Tuning a minibinder against a putative acetyltransferase from Orbus

A methionine lies on a strand of the target, a putative acetyltransferase from Orbus, with aromatic rings and acidic side chains for neighbors. Against this mixed surface sits a 64-residue minibinder of three helices. All structures and binding outcomes described here are computed predictions, not measurements.

Target sequence: MVIRQALKSDHPDLLALWSRSVTVTHDFLTAQDIAHLYQGLQDQWLDAVQLWVLETSERIVGFIGFDDNKVEMLFIDDGYQGKGYGTQLIDFAKQRSGLLRLDVNEQNPQALAFYQQQGFTIEGYSETDFQGNPFPLLHLLYRQ

Starting binder: MTFEEIIDEAERMFREGKSEEEVEAFVRRALYENFGIVVRNSPDDPQYMALRLAVIIGRKRARQ

A model of the two together, with the target as the first chain:
């Protein structure tokens, strides 16, 4: 397994990985919703963040995206989940930066547990829902 | 609004001096109103990725 900076030529593969992740992990999304999100990414907006890929000798199996010290995105291909690849990408991020931030919905206990096991702590809490629905946001911090 | 128009408005808001939090709130509302998307915040959530990309791109364009 190798972690390397993404090349522009990787972006079609990253978009395909993202699209598979949307289809598998969000069973309440419609085909129309997925098409709208994918359309938004077709203009190579992945260039807006710093991207690093986890690859085997044959293919990219996951990626992580940063803006400064904030982890904005972390995706593992559907067929490769549960193999510690998310941990490998987070460990890479920790080695690259002694300070990392990310946000997790409080109502997502699996994601929260994953990041807490990686040494992230809850730094803050905010309400994020513009319609009064309770989707509270936990601000997580990792500090060496 | 299209996703591109949402980014354009995010850019405009940053040029007007709006905060990251204000722009994020706008994008979150716009995704709901235009696509029926309720963003659940996590780096592994595709809906969160769309939210964050719109904010980041809008910010970077405003500062170029």
């Amino acid at each position: 397994m190798v972690i390397r900076q993404a090349l522009k030529s990787d972006h079609p593969d990253l978009l395909a990985l993202w699209s598979r992740s949307v289809t598998v992990t969000h069973d309440f999304l419609t085909a129309q919703d997925i098409a709208h999100l994918y359309q938004g990414l077709q203009d190579q907006w992945l260039d807006a963040v710093q991207l690093w890929v986890l690859e085997t000798s044959e293919r990219i199996v996951g990626f992580i995206g940063f803006d400064d010290n904030k982890v904005e995105m972390l995706f593992i291909d559907d067929g490769y989940q549960g193999k510690g690849y998310g941990t490998q990408l987070i460990d890479f991020a920790k080695q690259r930066s002694g300070l990392l931030r990310l946000d997790v919905n409080e109502q997502n206990p699996q994601a929260l547990a994953f990041y807490q096991q990686q040494g992230f702590t809850i730094e803050g809490y905010s309400e994020t829902d513009f319609q009064g629905n309770p989707f509270p946001l936990l601000h997580l911090l990792y500090r060496q | 609004m299209t996703f591109e128009e949402i980014i354009d408005e995010a850019e405009r808001m940053f040029r007007e001096g709006k905060s990251e939090e204000e722009v994020e709130a706008f994008v979150r509302r716009a995704l709901y109103e235009n696509f029926g998307i309720v963003v659940r915040n996590s780096p592994d959530d595709p809906q969160y990725m769309a939210l964050r990309l719109a904010v980041i791109i809008g910010r970077k364009r405003a500062r170029q």

That methionine is the target's M73, met at the start by the binder's P43, M49 and L53. Each step below mutates the reference, meaning the best binder so far, and is judged against it.

Step 1 makes F3Y, Y32S, P43Y and D45L, after which predicted affinity is lower. The binder's Y43 keeps the backbone hydrogen bond to target L74 and adds a bond to Y115, but gives up proline's contact with target V71 and M73. Binder S32 loses target F130 and Q131, Y3 moves from target W45 to L37, G40 and L41, and L45 stays peripheral. Losing the compact proline may contribute, though the mutations cannot be separated.

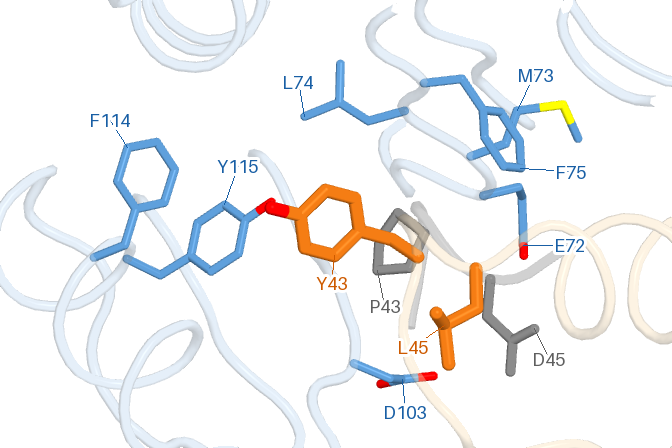
P43Y and D45L, with old side chains gray, new ones orange and target residues, including M73, L74 and Y115, blue. In every panel, a dashed line is a polar contact in that particular model; the text goes by what most predictions agree on, which may be fewer bonds.

Step 2 tries Y32R and Q47F, and this variant's modelled engagement with the target likely intensifies. On the binder's third helix, Q47 only grazed target F28 and L29, whereas F47 rests against V22, L29 and L37. A phenyl ring plausibly suits this aliphatic patch better than an amide. Binder R32 loses the tyrosine's contacts. Both mutations enter the reference.

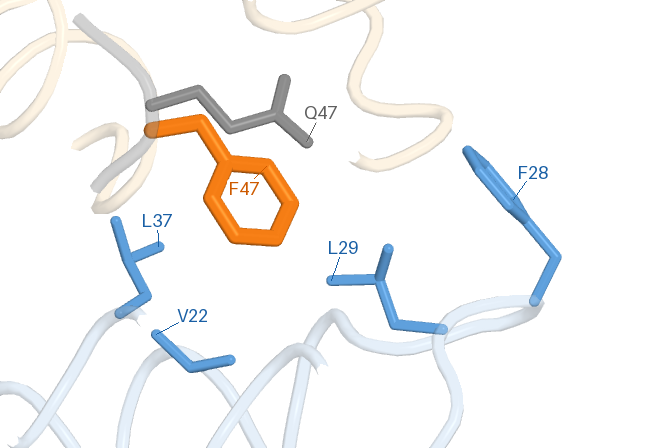
Q47F beside target V22, F28, L29 and L37.

Step 3 brings A25V, M49R, I56K and I57F, and predicted affinity is greatly reduced. Binder M49 lay among target W18, F63, M73 and F75. Arginine leaves those rings for target W45 and a salt bridge with E72, probably a poor trade for nonpolar burial. Binder K56 also loses isoleucine's contacts, and F57 shifts from target W45 and A48 to Q44.

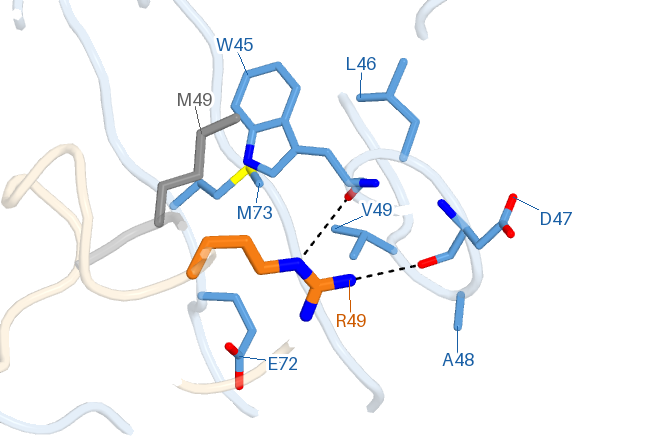
M49R with target W45, E72 and M73.

Step 4 combines E4D, N41H, R52Y and K60E. Relative to the reference, the variant is expected to bind far worse. Binder Y52 still touches target E72 but cannot form arginine's salt bridge, and E60 loses lysine's hydrogen bond to the target's A48 backbone. Binder H41 retains the backbone bond to target N105. Removing positive charge beside the target's acidic D67 and E72 is a plausible cause.

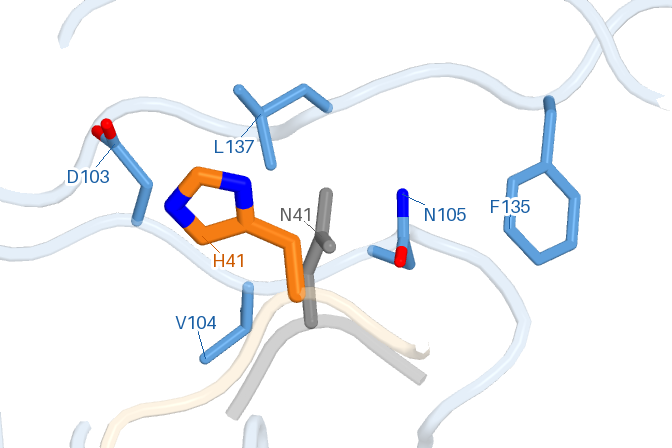
N41H with target D103, N105, F135 and L137.

In step 5, T2S, E22D, A25K and M49W are predicted to roughly preserve the reference's affinity. Binder W49 meets the same target residues as methionine, W18, F63, M73 and F75, suggesting that the pocket has room for a large ring. The other new side chains make no lasting contact, and the reference stays.

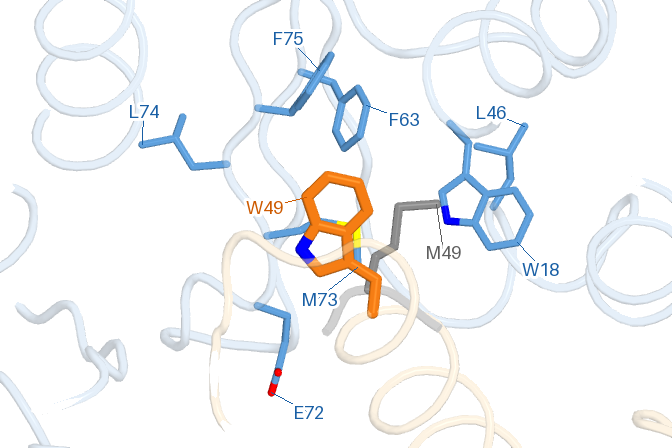
M49W among target W18, F63, M73 and F75.

Step 6, with R40P, N41D, Y48I and I56A, is worth a look because it severely impairs predicted binding. In the reference, binder N41 lies against target N105, F135 and L137, and I56 against target A48, D67 and E72. The variant cannot be placed reliably on the target, so there are no new contacts to explain the loss.

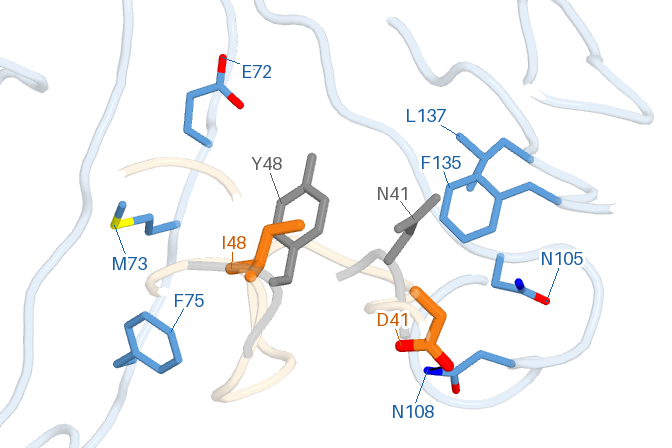
N41D and Y48I with target E72, N105, F135 and L137.

Step 7 makes F47Q, M49L, L53F and Q64R, after which predicted affinity is much lower. Back as glutamine, binder position 47 loses target V22 and L37. Binder L49 exchanges target F63 for L41, F53 keeps leucine's partners, and R64 stays unengaged. The result fits a role for the ring at 47, though altered shapes at 49 and 53 may matter too.

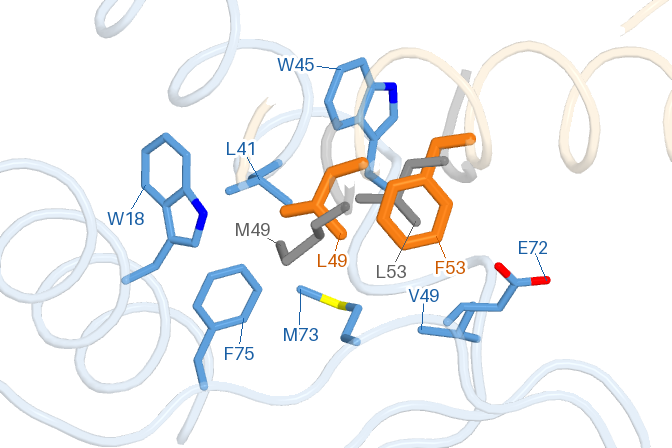
M49L and L53F with target W18, W45, M73 and F75.

Step 8 tries P43K and R59L, and the variant's modelled engagement likely fades sharply. Binder K43 still reaches target V71 and M73 and bonds to the D103 backbone, but the backbone pairing with L74 disappears. Binder L59 forfeits the salt bridge to target D67. Either loss could be responsible.

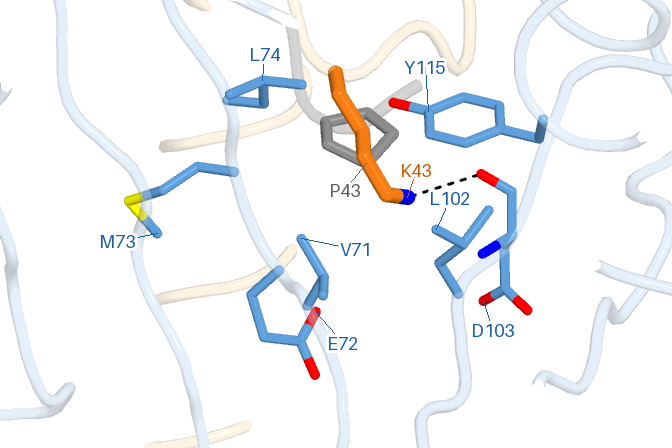
P43K with target V71, M73, L74 and D103.

Step 9 brings R28M, P43K, R52H and L53F, and computed affinity is greatly reduced. These replace binder residues that contact target F135, L74, E72 and W45, respectively. No trustworthy arrangement of the complex emerges, leaving the cause open, although P43K recurs from step 8.

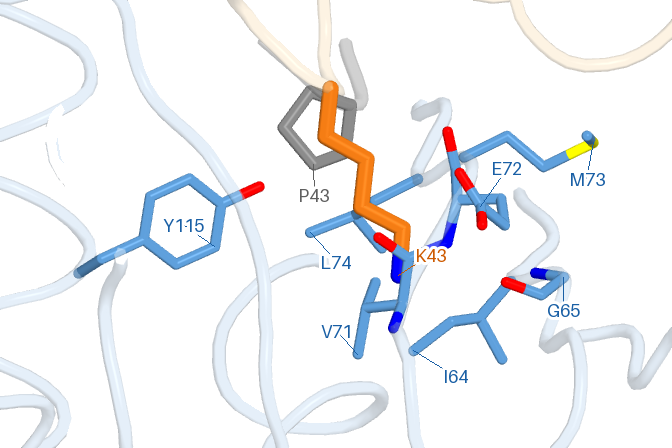
P43K, with the variant laid onto the earlier design's pose, near target V71, M73, L74 and Y115.

Step 10 pairs F35W with Y48E. Relative to the reference, predicted binding is far worse. On the binder's second helix, W35 moves from target H36 to D33 and L37. Binder Y48 brushed target K70, E72 and D103, while E48 holds no stable contact. Repulsion from those acidic residues is a reasonable guess, but the bulkier W35 is not excluded.

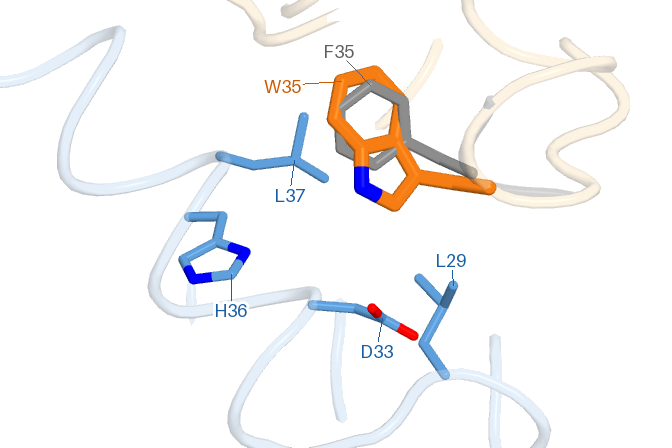
F35W beside target D33, H36 and L37.

In step 11, E22Q and I56L are predicted to leave affinity about level with the reference. Binder L56 keeps target D67 and E72 while losing A48, and Q22 lets go of target F130. A similarly sized aliphatic side chain seems tolerable at 56, but neither mutation is kept.

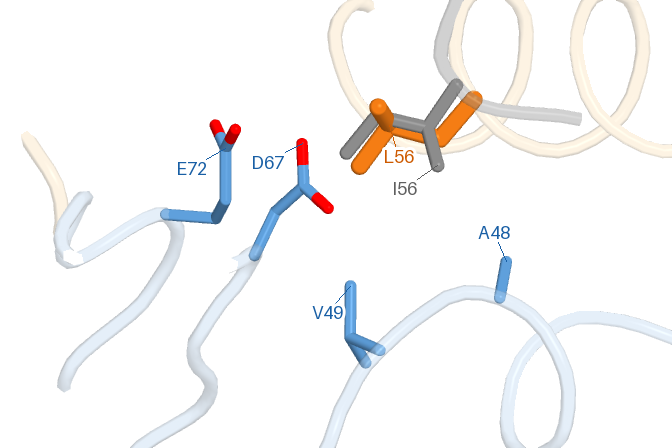
I56L with target A48, V49, D67 and E72.

Step 12, with N41I and S42Y, deserves a look because it impairs modelled binding. Binder I41 touches target N105 and N108 but loses F135, L137 and the backbone bond to N105. Binder Y42 leans on target D103, which serine only skimmed. These bulkier residues may shift the loop out of register.

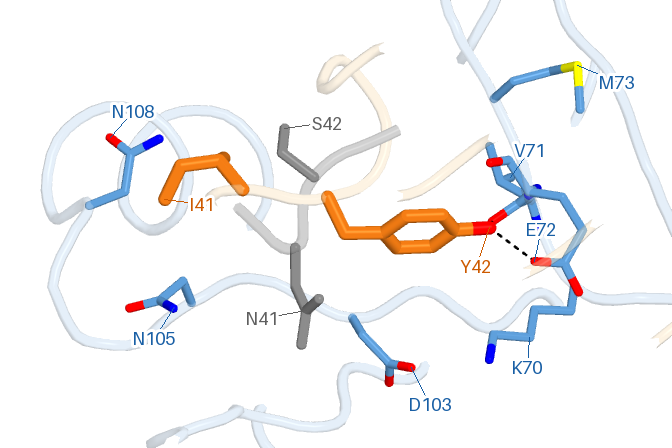
N41I and S42Y with target D103, N105 and N108.

Step 13 makes S42G and Y48H, after which predicted affinity is higher. Binder H48 forms a hydrogen bond with target E72, where tyrosine made only glancing contact. The shorter ring may place its donor better for the carboxylate, while glycine, still scarcely in contact, may ease the loop's turn. Both mutations join the reference.

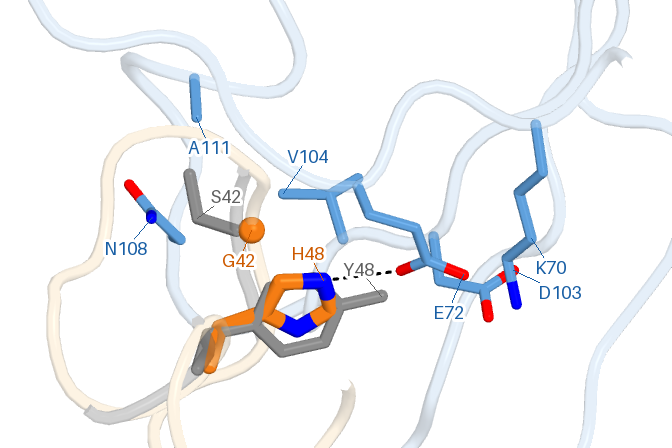
Y48H and S42G with target E72, D103 and V104.

Step 14 tries F3L, R40Y, A50L and I57Y, and the variant's modelled engagement likely intensifies. Binder L50 reaches target W18 and L41, where alanine had little contact. Binder L3 and Y57 both gain target W45, and Y40 trades target N105 and N108 for F135. Broader nonpolar coverage is a plausible explanation, though no single mutation can claim it. All four are carried forward.

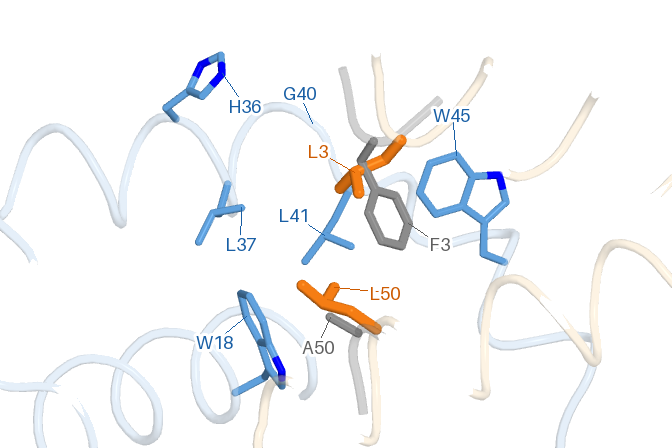
F3L and A50L with target W18, G40, L41 and W45.

Step 15 brings Y40Q, F47E, M49A and L53A, and predicted affinity is sharply reduced. Binder E47 hydrogen-bonds to target H26 but abandons V22, L29 and L37. The alanines at 49 and 53 fall short of target W18 and L46, respectively, and binder Q40 hardly reaches target F135. The hydrophobic center of the interface is probably left underfilled.

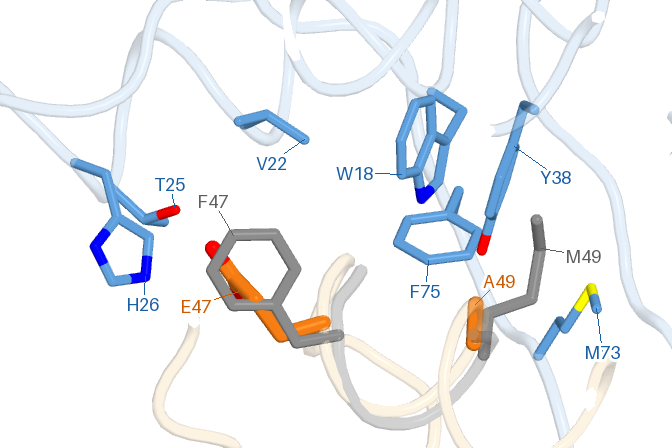
M49A and F47E with target W18, V22, H26, M73 and F75.

Step 16 pairs N41T with F47N. Relative to the reference, the variant is expected to bind far worse. Binder T41 preserves the backbone bond to target N105 and the contact with L137, whereas N47 loses the whole target patch of V22, H26, L29 and L37. That makes the missing ring the likelier cause.

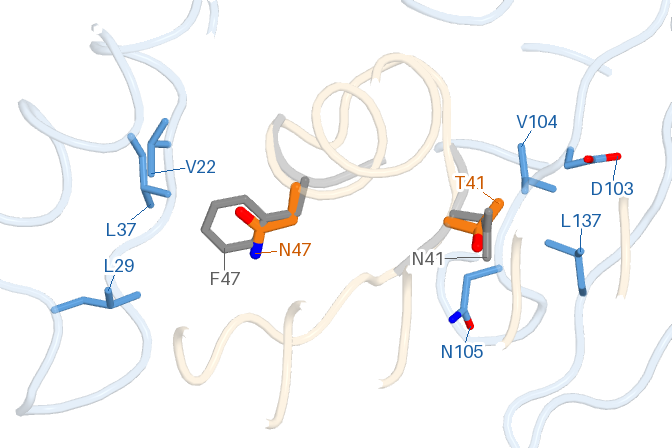
N41T and F47N with target V22, L29, L37, N105 and L137.

In step 17, I7L, E21Y, I37W and K60W are predicted to reduce affinity greatly compared with the reference. Binder W60 still touches target A48 but loses both the hydrogen bond to its backbone and the salt bridge with D67. Binder W37 adds target L29, L7 keeps target W45, and Y21 stays unengaged. Binder L3 also slips off target L41 and W45, so lost polar bonds and a disturbed first helix may both contribute.

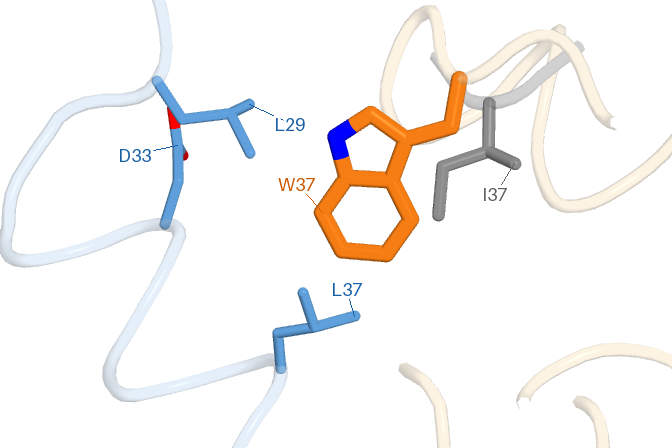
I37W beside target L29, D33 and L37.

The best design overall is the reference from step 14, carrying F3L, Y32R, R40Y, S42G, Q47F, Y48H, A50L and I57Y. It is predicted to bind far better than the start, and its interface is modelled with confidence.

Final binder: MTLEEIIDEAERMFREGKSEEEVEAFVRRALRENFGIVVYNGPDDPFHMLLRLAVIYGRKRARQ

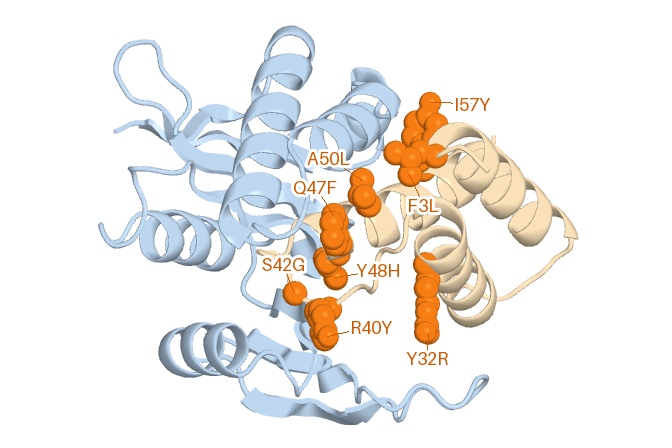
The whole final complex, with the target pale blue, the binder pale orange and side chains that differ from the start as orange spheres.

Against this target, the predictions favor a binder whose third helix presents a well-filled nonpolar face. That means proline at 46 against target W18 and F75, phenylalanine at 47 for target V22, L29 and L37, and methionine or perhaps tryptophan at 49 for target W18, M73 and F75. Leucines at binder positions 3, 50 and 53, with tyrosine at 57, extend the coverage across target L41 and W45.

Around that face, they favor binder H48, R52, R59 and K60 as hydrogen-bonding or positive partners for target E72 and D67. In the loop, they favor binder N41 and P43, paired through the backbone with target N105 and L74, with a small residue between them. They disfavor polar residues at 47, arginine, leucine or alanine at 49, acids at 48 or 60, replacing P43, and removing the positive charges. Because the mutations came in groups, each preference remains an inference from the overall pattern.